Side-chain changes in a minibinder against UPF0434 protein N838_29385

The target is UPF0434 protein N838_29385, from Chromatiaceae. Its sequence is: MALWHDRALAPNLGLGPPPAGPSTWPQPENESPVMLNKTLLDILVCPVTKGPLHYDRDQAELISVAGRLAYPIRNDIPILLEDEARALSDDEVAHWRQR

The binder is a 94-residue minibinder, which starts as: SHLSKKEKINVMEEFFNYVSGKILEDLGSGSKFAKKLIKALSDILTRAKNGEADEKLKKDFEKWVDDNYKDIKKSPEVKSAVVTFGILIDIIIN

Folding the sequences together gives this model.
Amino acid sequence: MALWHDRALAPNLGLGPPPAGPSTWPQPENESPVMLNKTLLDILVCPVTKGPLHYDRDQAELISVAGRLAYPIRNDIPILLEDEARALSDDEVAHWRQR
Amino acid sequence: SHLSKKEKINVMEEFFNYVSGKILEDLGSGSKFAKKLIKALSDILTRAKNGEADEKLKKDFEKWVDDNYKDIKKSPEVKSAVVTFGILIDIIIN
Repeated sequence: MALWHDRALAPNLGLGPPPAGPSTWPQPENESPVMLNKTLLDILVCPVTKGPLHYDRDQAELISVAGRLAYPIRNDIPILLEDEARALSDDEVAHWRQR
Repeated sequence: SHLSKKEKINVMEEFFNYVSGKILEDLGSGSKFAKKLIKALSDILTRAKNGEADEKLKKDFEKWVDDNYKDIKKSPEVKSAVVTFGILIDIIIN
């Protein structure tokens, strides 16, 4: 069972580097929702293994290396449900184990 | 991590505020089960904030989930909210 989200804290390297300077354009709707914050993502654990999760911002997933599972984050809601997770490939496990 | 218990409870409160809105969107603001669920989560949060974050709180939450699992299991989003709340209780207790 899971709910997920978030994102996002890289400084806005592409679209706005912001220092979110005073806007010359209407921008409020471009801000990521901060409904689930990074602190939540940092303290959540895999419901299967109770081990740590890596946040994969680019794929919108929470990675359980020990569980070999990637939990989706849909609409900024983390979905910590085993039956909604995808299995990691061996290459992915090796990749995240190094990090 | 190295968050204090108070900081962990603040994270639970932020999650509660976020997910209660999503529960109402998903199940409808007129849903009796949505209201029951939000009240149950709110009661757990209130007890944690009052210094009652202990094994009894965990067992009471688990019993409530067992008693209501028929409704909980109908929605992946509700299941996920309940699982996440359980994870947060464990984090706060330990």

The site draws mainly on two stretches of the target. One includes T39, L40, I43 and L44. The other is a loop carrying I77, P78, I79, L80 and L81, followed by a helix bearing E84. Every structure and binding outcome here comes from prediction, and none has been measured. Each round modifies the running best and is compared with it.

Round 1, S80A+A81I, is predicted to boost binding greatly and becomes the running best. The starting design has no reliable placement on the target. Now, from binder helix 4, A80 rests against target I79 and L81, and I81 meets target I77. Removing a hydroxyl and enlarging a nonpolar side chain plausibly suit this greasy loop, though the round cannot divide the credit.

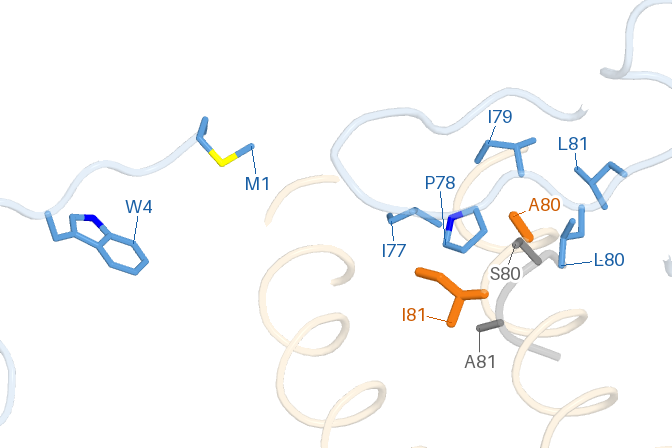
S80A+A81I beside target I77 through L81, with old side chains gray, new ones orange and target residues blue. Dashes in these pictures mark polar contacts in a single prediction; the discussion ignores those that don't recur across predictions.

In round 2, V83L is predicted to diminish binding sharply. The valine, on helix 4, touches target L80 and L81, whereas leucine touches P47 and L80, and the binder moves. Both are hydrophobic, so the likely problem is length or shape.

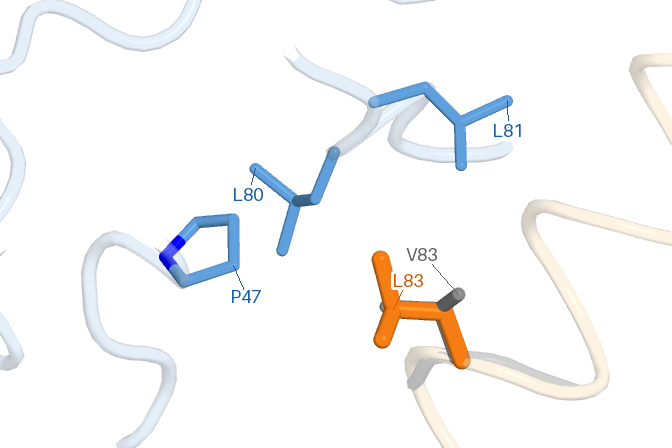
V83L near target P47, L80 and L81, with the old binder overlaid on the new pose.

Round 3 tries F15I+K22L, which is predicted to be very damaging. These helix 1 residues reach both stretches of the site, F15 at target L40 and K22 at target I77. The variant cannot be placed with confidence. Losing the aromatic ring may leave a gap at L40, but neither change is tested alone.

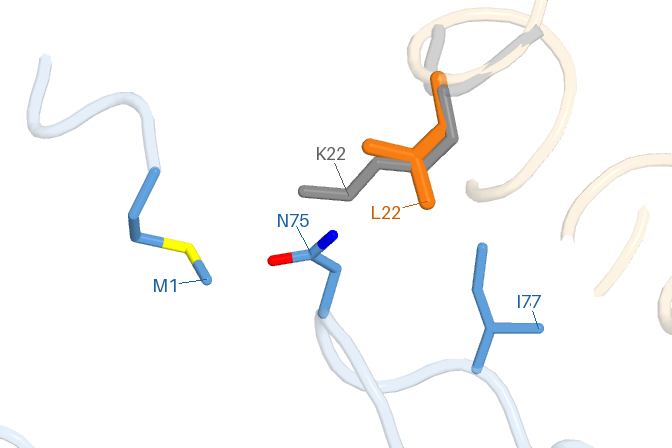
K22L near target M1, N75 and I77, with the variant overlaid on the earlier pose.

For I91Y, in round 4, the prediction is much diminished binding. Tyrosine keeps this helix 4 position against target I43, but the binder shifts. Although binder P76 gains contact with target E84, binder F15 and L88 lose target L40, and binder V83 loses target L81. The bulky ring seems to fit only at the expense of packing elsewhere.

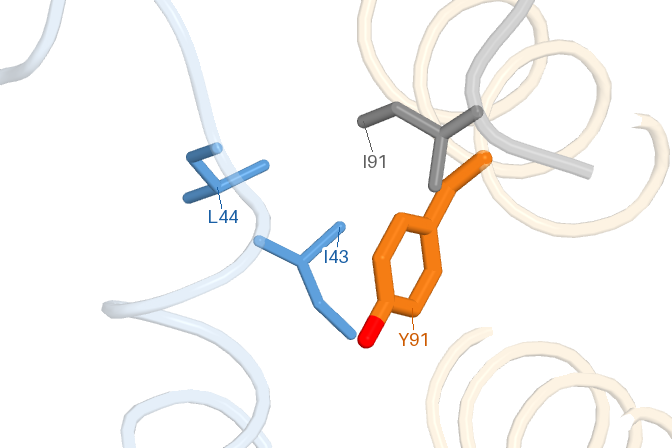
I91Y beside target I43 and L44.

Round 5, P76K+A80V, is predicted to be highly damaging. On helix 4, P76 only grazes target R74, L81 and E84, while A80 sits against I79 and L81. With both replaced, no dependable pose emerges. One possibility is that branched valine needs more room than the loop allows.

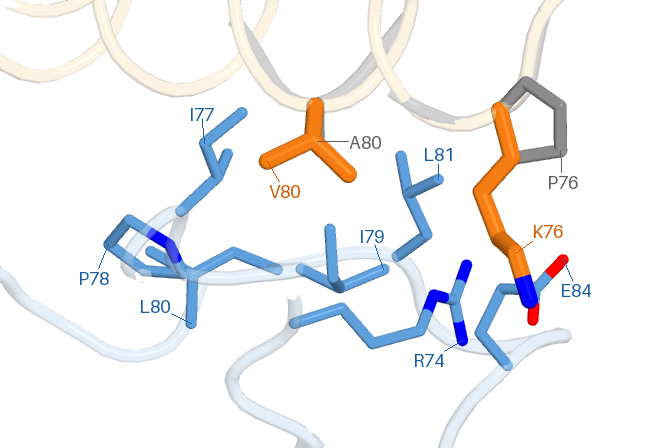
P76K+A80V near target R74, I79, L81 and E84, with the variant overlaid on the earlier pose.

V11Y+P76Q, in round 6, is predicted to diminish binding severely. V11 on helix 1 nestles among target T39, L40 and I43, and the variant has no convincing placement. Crowding by tyrosine is a reasonable guess, although the glutamine may contribute.

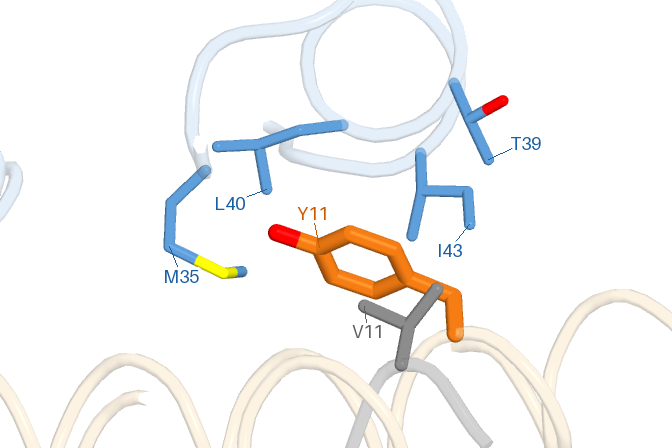
V11Y among target M35, T39, L40 and I43.

Round 7 makes the single change Y69E, predicted to be very damaging. Neither residue at this helix 3 position keeps a steady hold on the target, so contacts do not explain the result. The tyrosine might support the binder's own fold.

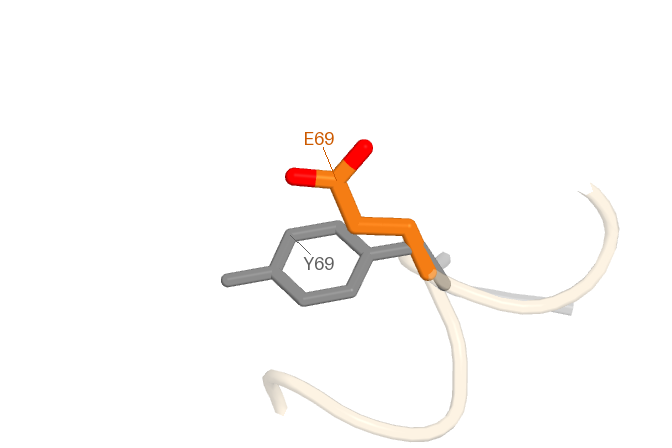
Y69E, with no target residue near enough to be drawn.

In round 8, K22V+D66K is predicted to be tolerated, with binding about the same, and is not carried forward. Valine lies against target I77 as lysine does, though the pose moves. Position 66, on helix 3, makes no lasting target contact in either form.

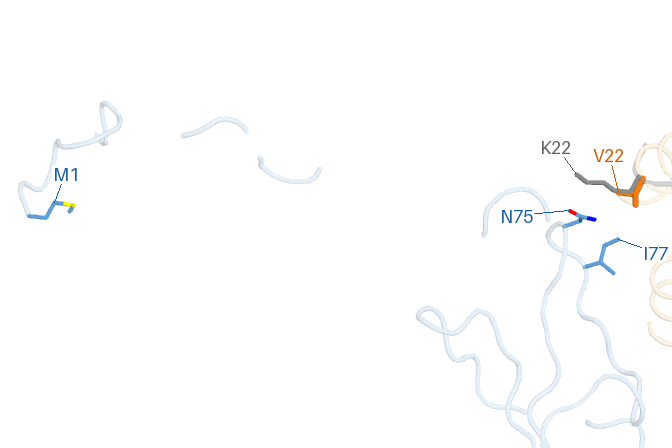
K22V near target M1, N75 and I77.

Round 9 brings I81P+L88K, and predicted binding is greatly diminished. Binder I81 normally meets target I77, and L88 covers target L40 and I43, but the variant finds no reliable pose. Either change could be responsible, since proline disrupts helices and lysine puts a charge on a nonpolar patch.

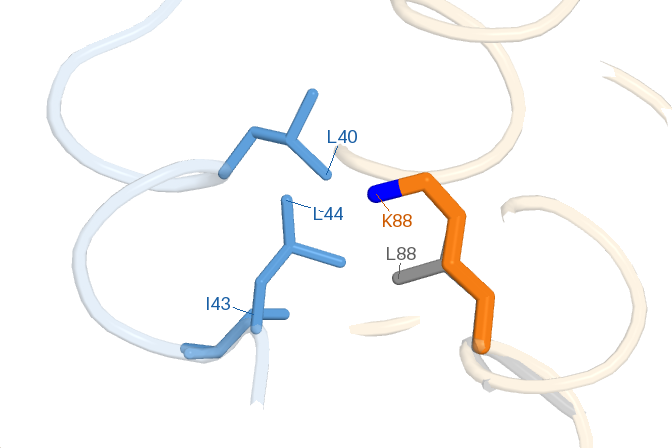
L88K near target L40, I43 and L44, with the variant overlaid on the earlier pose.

S1L+K79M, in round 10, is predicted to be strongly damaging. The binder's first residue goes from brushing target I43 to brushing D42, while methionine on helix 4 keeps lysine's contact with target L81. The binder shifts, but these contacts offer no clear cause for so large a loss.

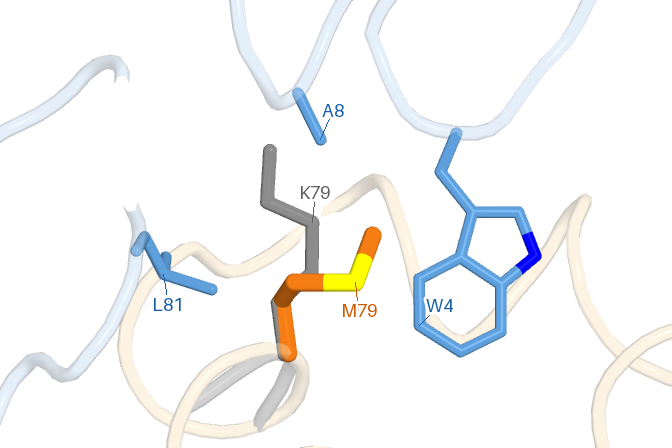
K79M near target W4, A8 and L81, with the old binder overlaid on the new pose.

Round 11 tests P76K alone, which is predicted to be advantageous and joins the running best. Where proline hardly reaches the target, lysine lies against E84 and forms a salt bridge with it. That apparently outweighs sitting near the positive target R74 and losing the bridge between binder E77 and R74. It also points to A80V as the likely problem in round 5.

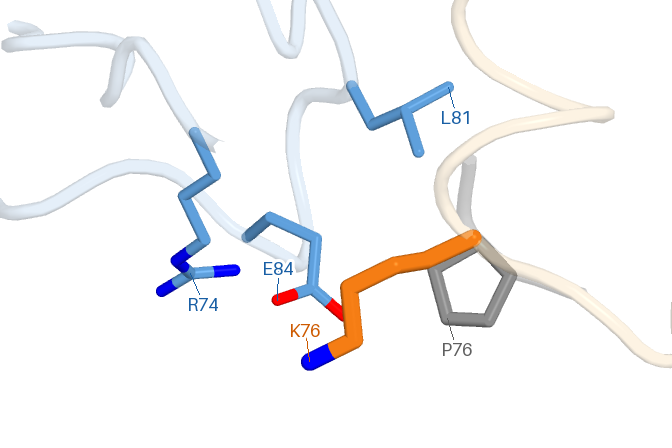
P76K beside target R74, L81 and E84.

In round 12, A80S is predicted to diminish binding. Alanine contacts target I79 in the running best. Serine contacts I79 and L81 and hydrogen bonds to the backbone of target P78 and L80, in an altered pose. Added contacts need not help, as these bonds may not repay the cost of taking a hydroxyl out of water.

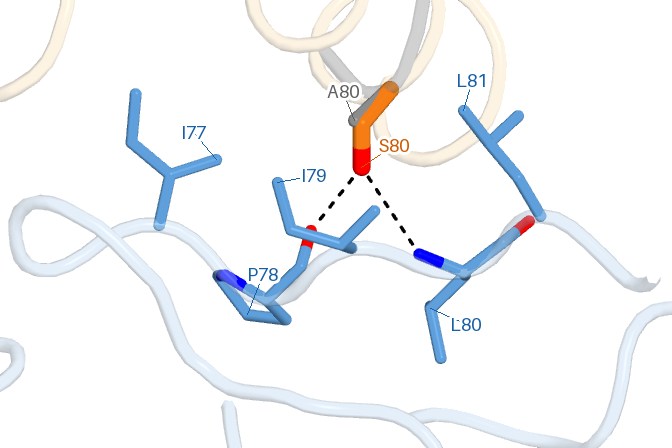
A80S beside target I77 through L81, with the old binder overlaid on the new pose.

Round 13, S1L+A80I, is predicted to be severely damaging. Binder S1 only skims target I43, whereas A80 presses on I79, and the variant has no trustworthy pose. Together with round 5, this suggests little room at position 80, though S1L, also present in round 10, cannot be cleared.

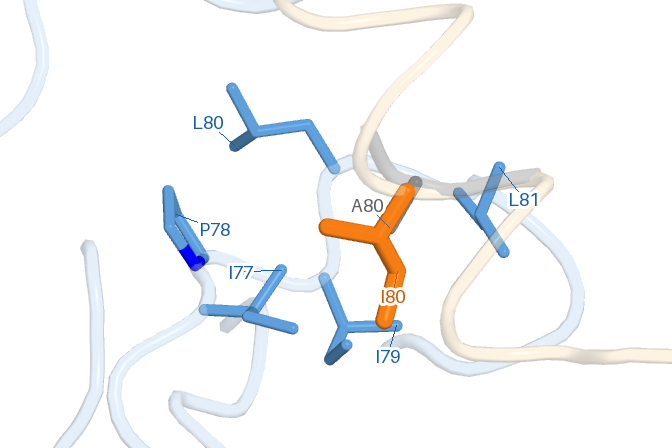
A80I beside target I77 through L81, with the variant overlaid on the earlier pose.

K22V on its own, in round 14, leaves predicted binding essentially unchanged and is not kept. Contact with target I77 again survives a shift in pose. Lysine probably serves here through its hydrocarbon stem, with the charge dispensable. This casts suspicion on F15I in round 3, although leucine at 22 need not behave like valine.

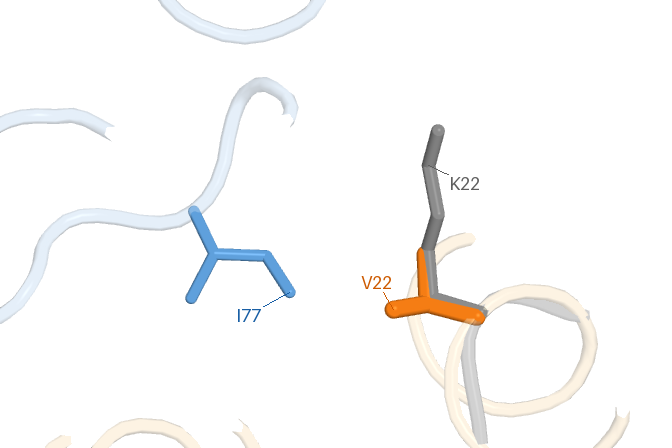
K22V beside target I77, with the old binder overlaid on the new pose.

Round 15 pairs F15Y+L88E and is predicted to diminish binding greatly. Both positions still touch target L40, but position 88 loses I43 and the binder moves. A carboxylate is probably costly on this hydrophobic surface, and the tyrosine hydroxyl may add to the penalty.

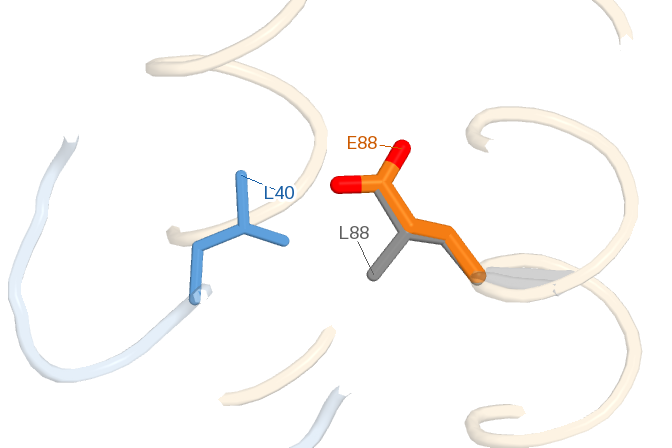
L88E beside target L40, with the old binder overlaid on the new pose.

In round 16, K35H+E77M is predicted to boost binding, and both changes are kept. Position 35, on helix 2, has no steady target contact before or after. On helix 4, methionine replaces glutamate against target I77, and binder V19 now reaches I77 too. A nonpolar neighbor plausibly suits that isoleucine better than a glutamate that has already lost its salt bridge, but the two changes are not separated.

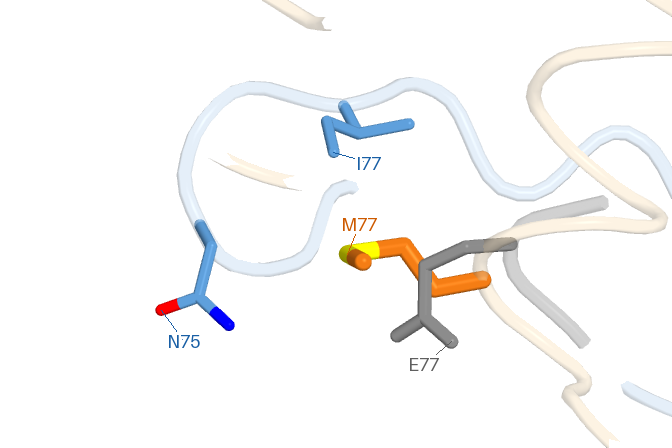
E77M beside target N75 and I77.

The best design overall is that of round 16, carrying K35H+P76K+E77M+S80A+A81I. It has a confidently modelled interface and is predicted to bind far better than the start. Its sequence is: SHLSKKEKINVMEEFFNYVSGKILEDLGSGSKFAHKLIKALSDILTRAKNGEADEKLKKDFEKWVDDNYKDIKKSKMVKAIVVTFGILIDIIIN

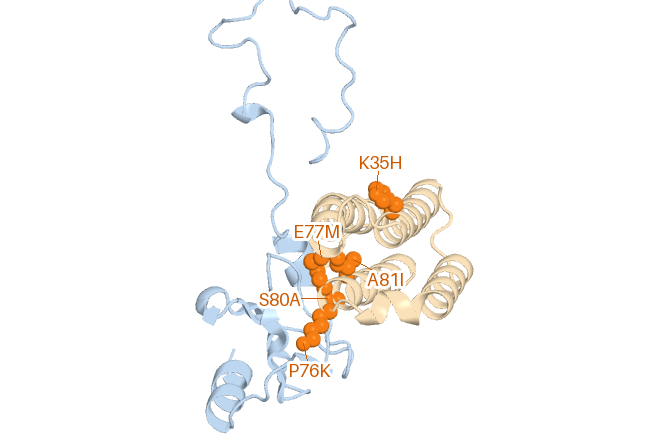
The final complex, with the target pale blue, the binder pale orange and side chains that differ from the start as orange spheres.

The predictions favor a closely fitted, mostly nonpolar face built from binder helices 1 and 4. Binder V11, F15, I87, L88 and I91 cover the target's L40, I43 and L44 patch. Binder V19, K22, M77 and I81 gather around target I77, with valine serving about as well at 22. Against target I79 to L81, the preference is for small alanine at binder position 80 and valine over leucine at 83. Polar contacts complete the interface: binder K76 pairs with target E84, binder E14 hydrogen bonds to target N37, and binder Y18 to the backbone of target N75.

The predictions argue against extra bulk at binder positions 83 and 91, serine at 80, and glutamate at 69, even though that position lies off the interface. Less directly, because the evidence comes from paired changes, they disfavor larger side chains at 11 and 80, replacing F15, proline at 81 and either charge at 88.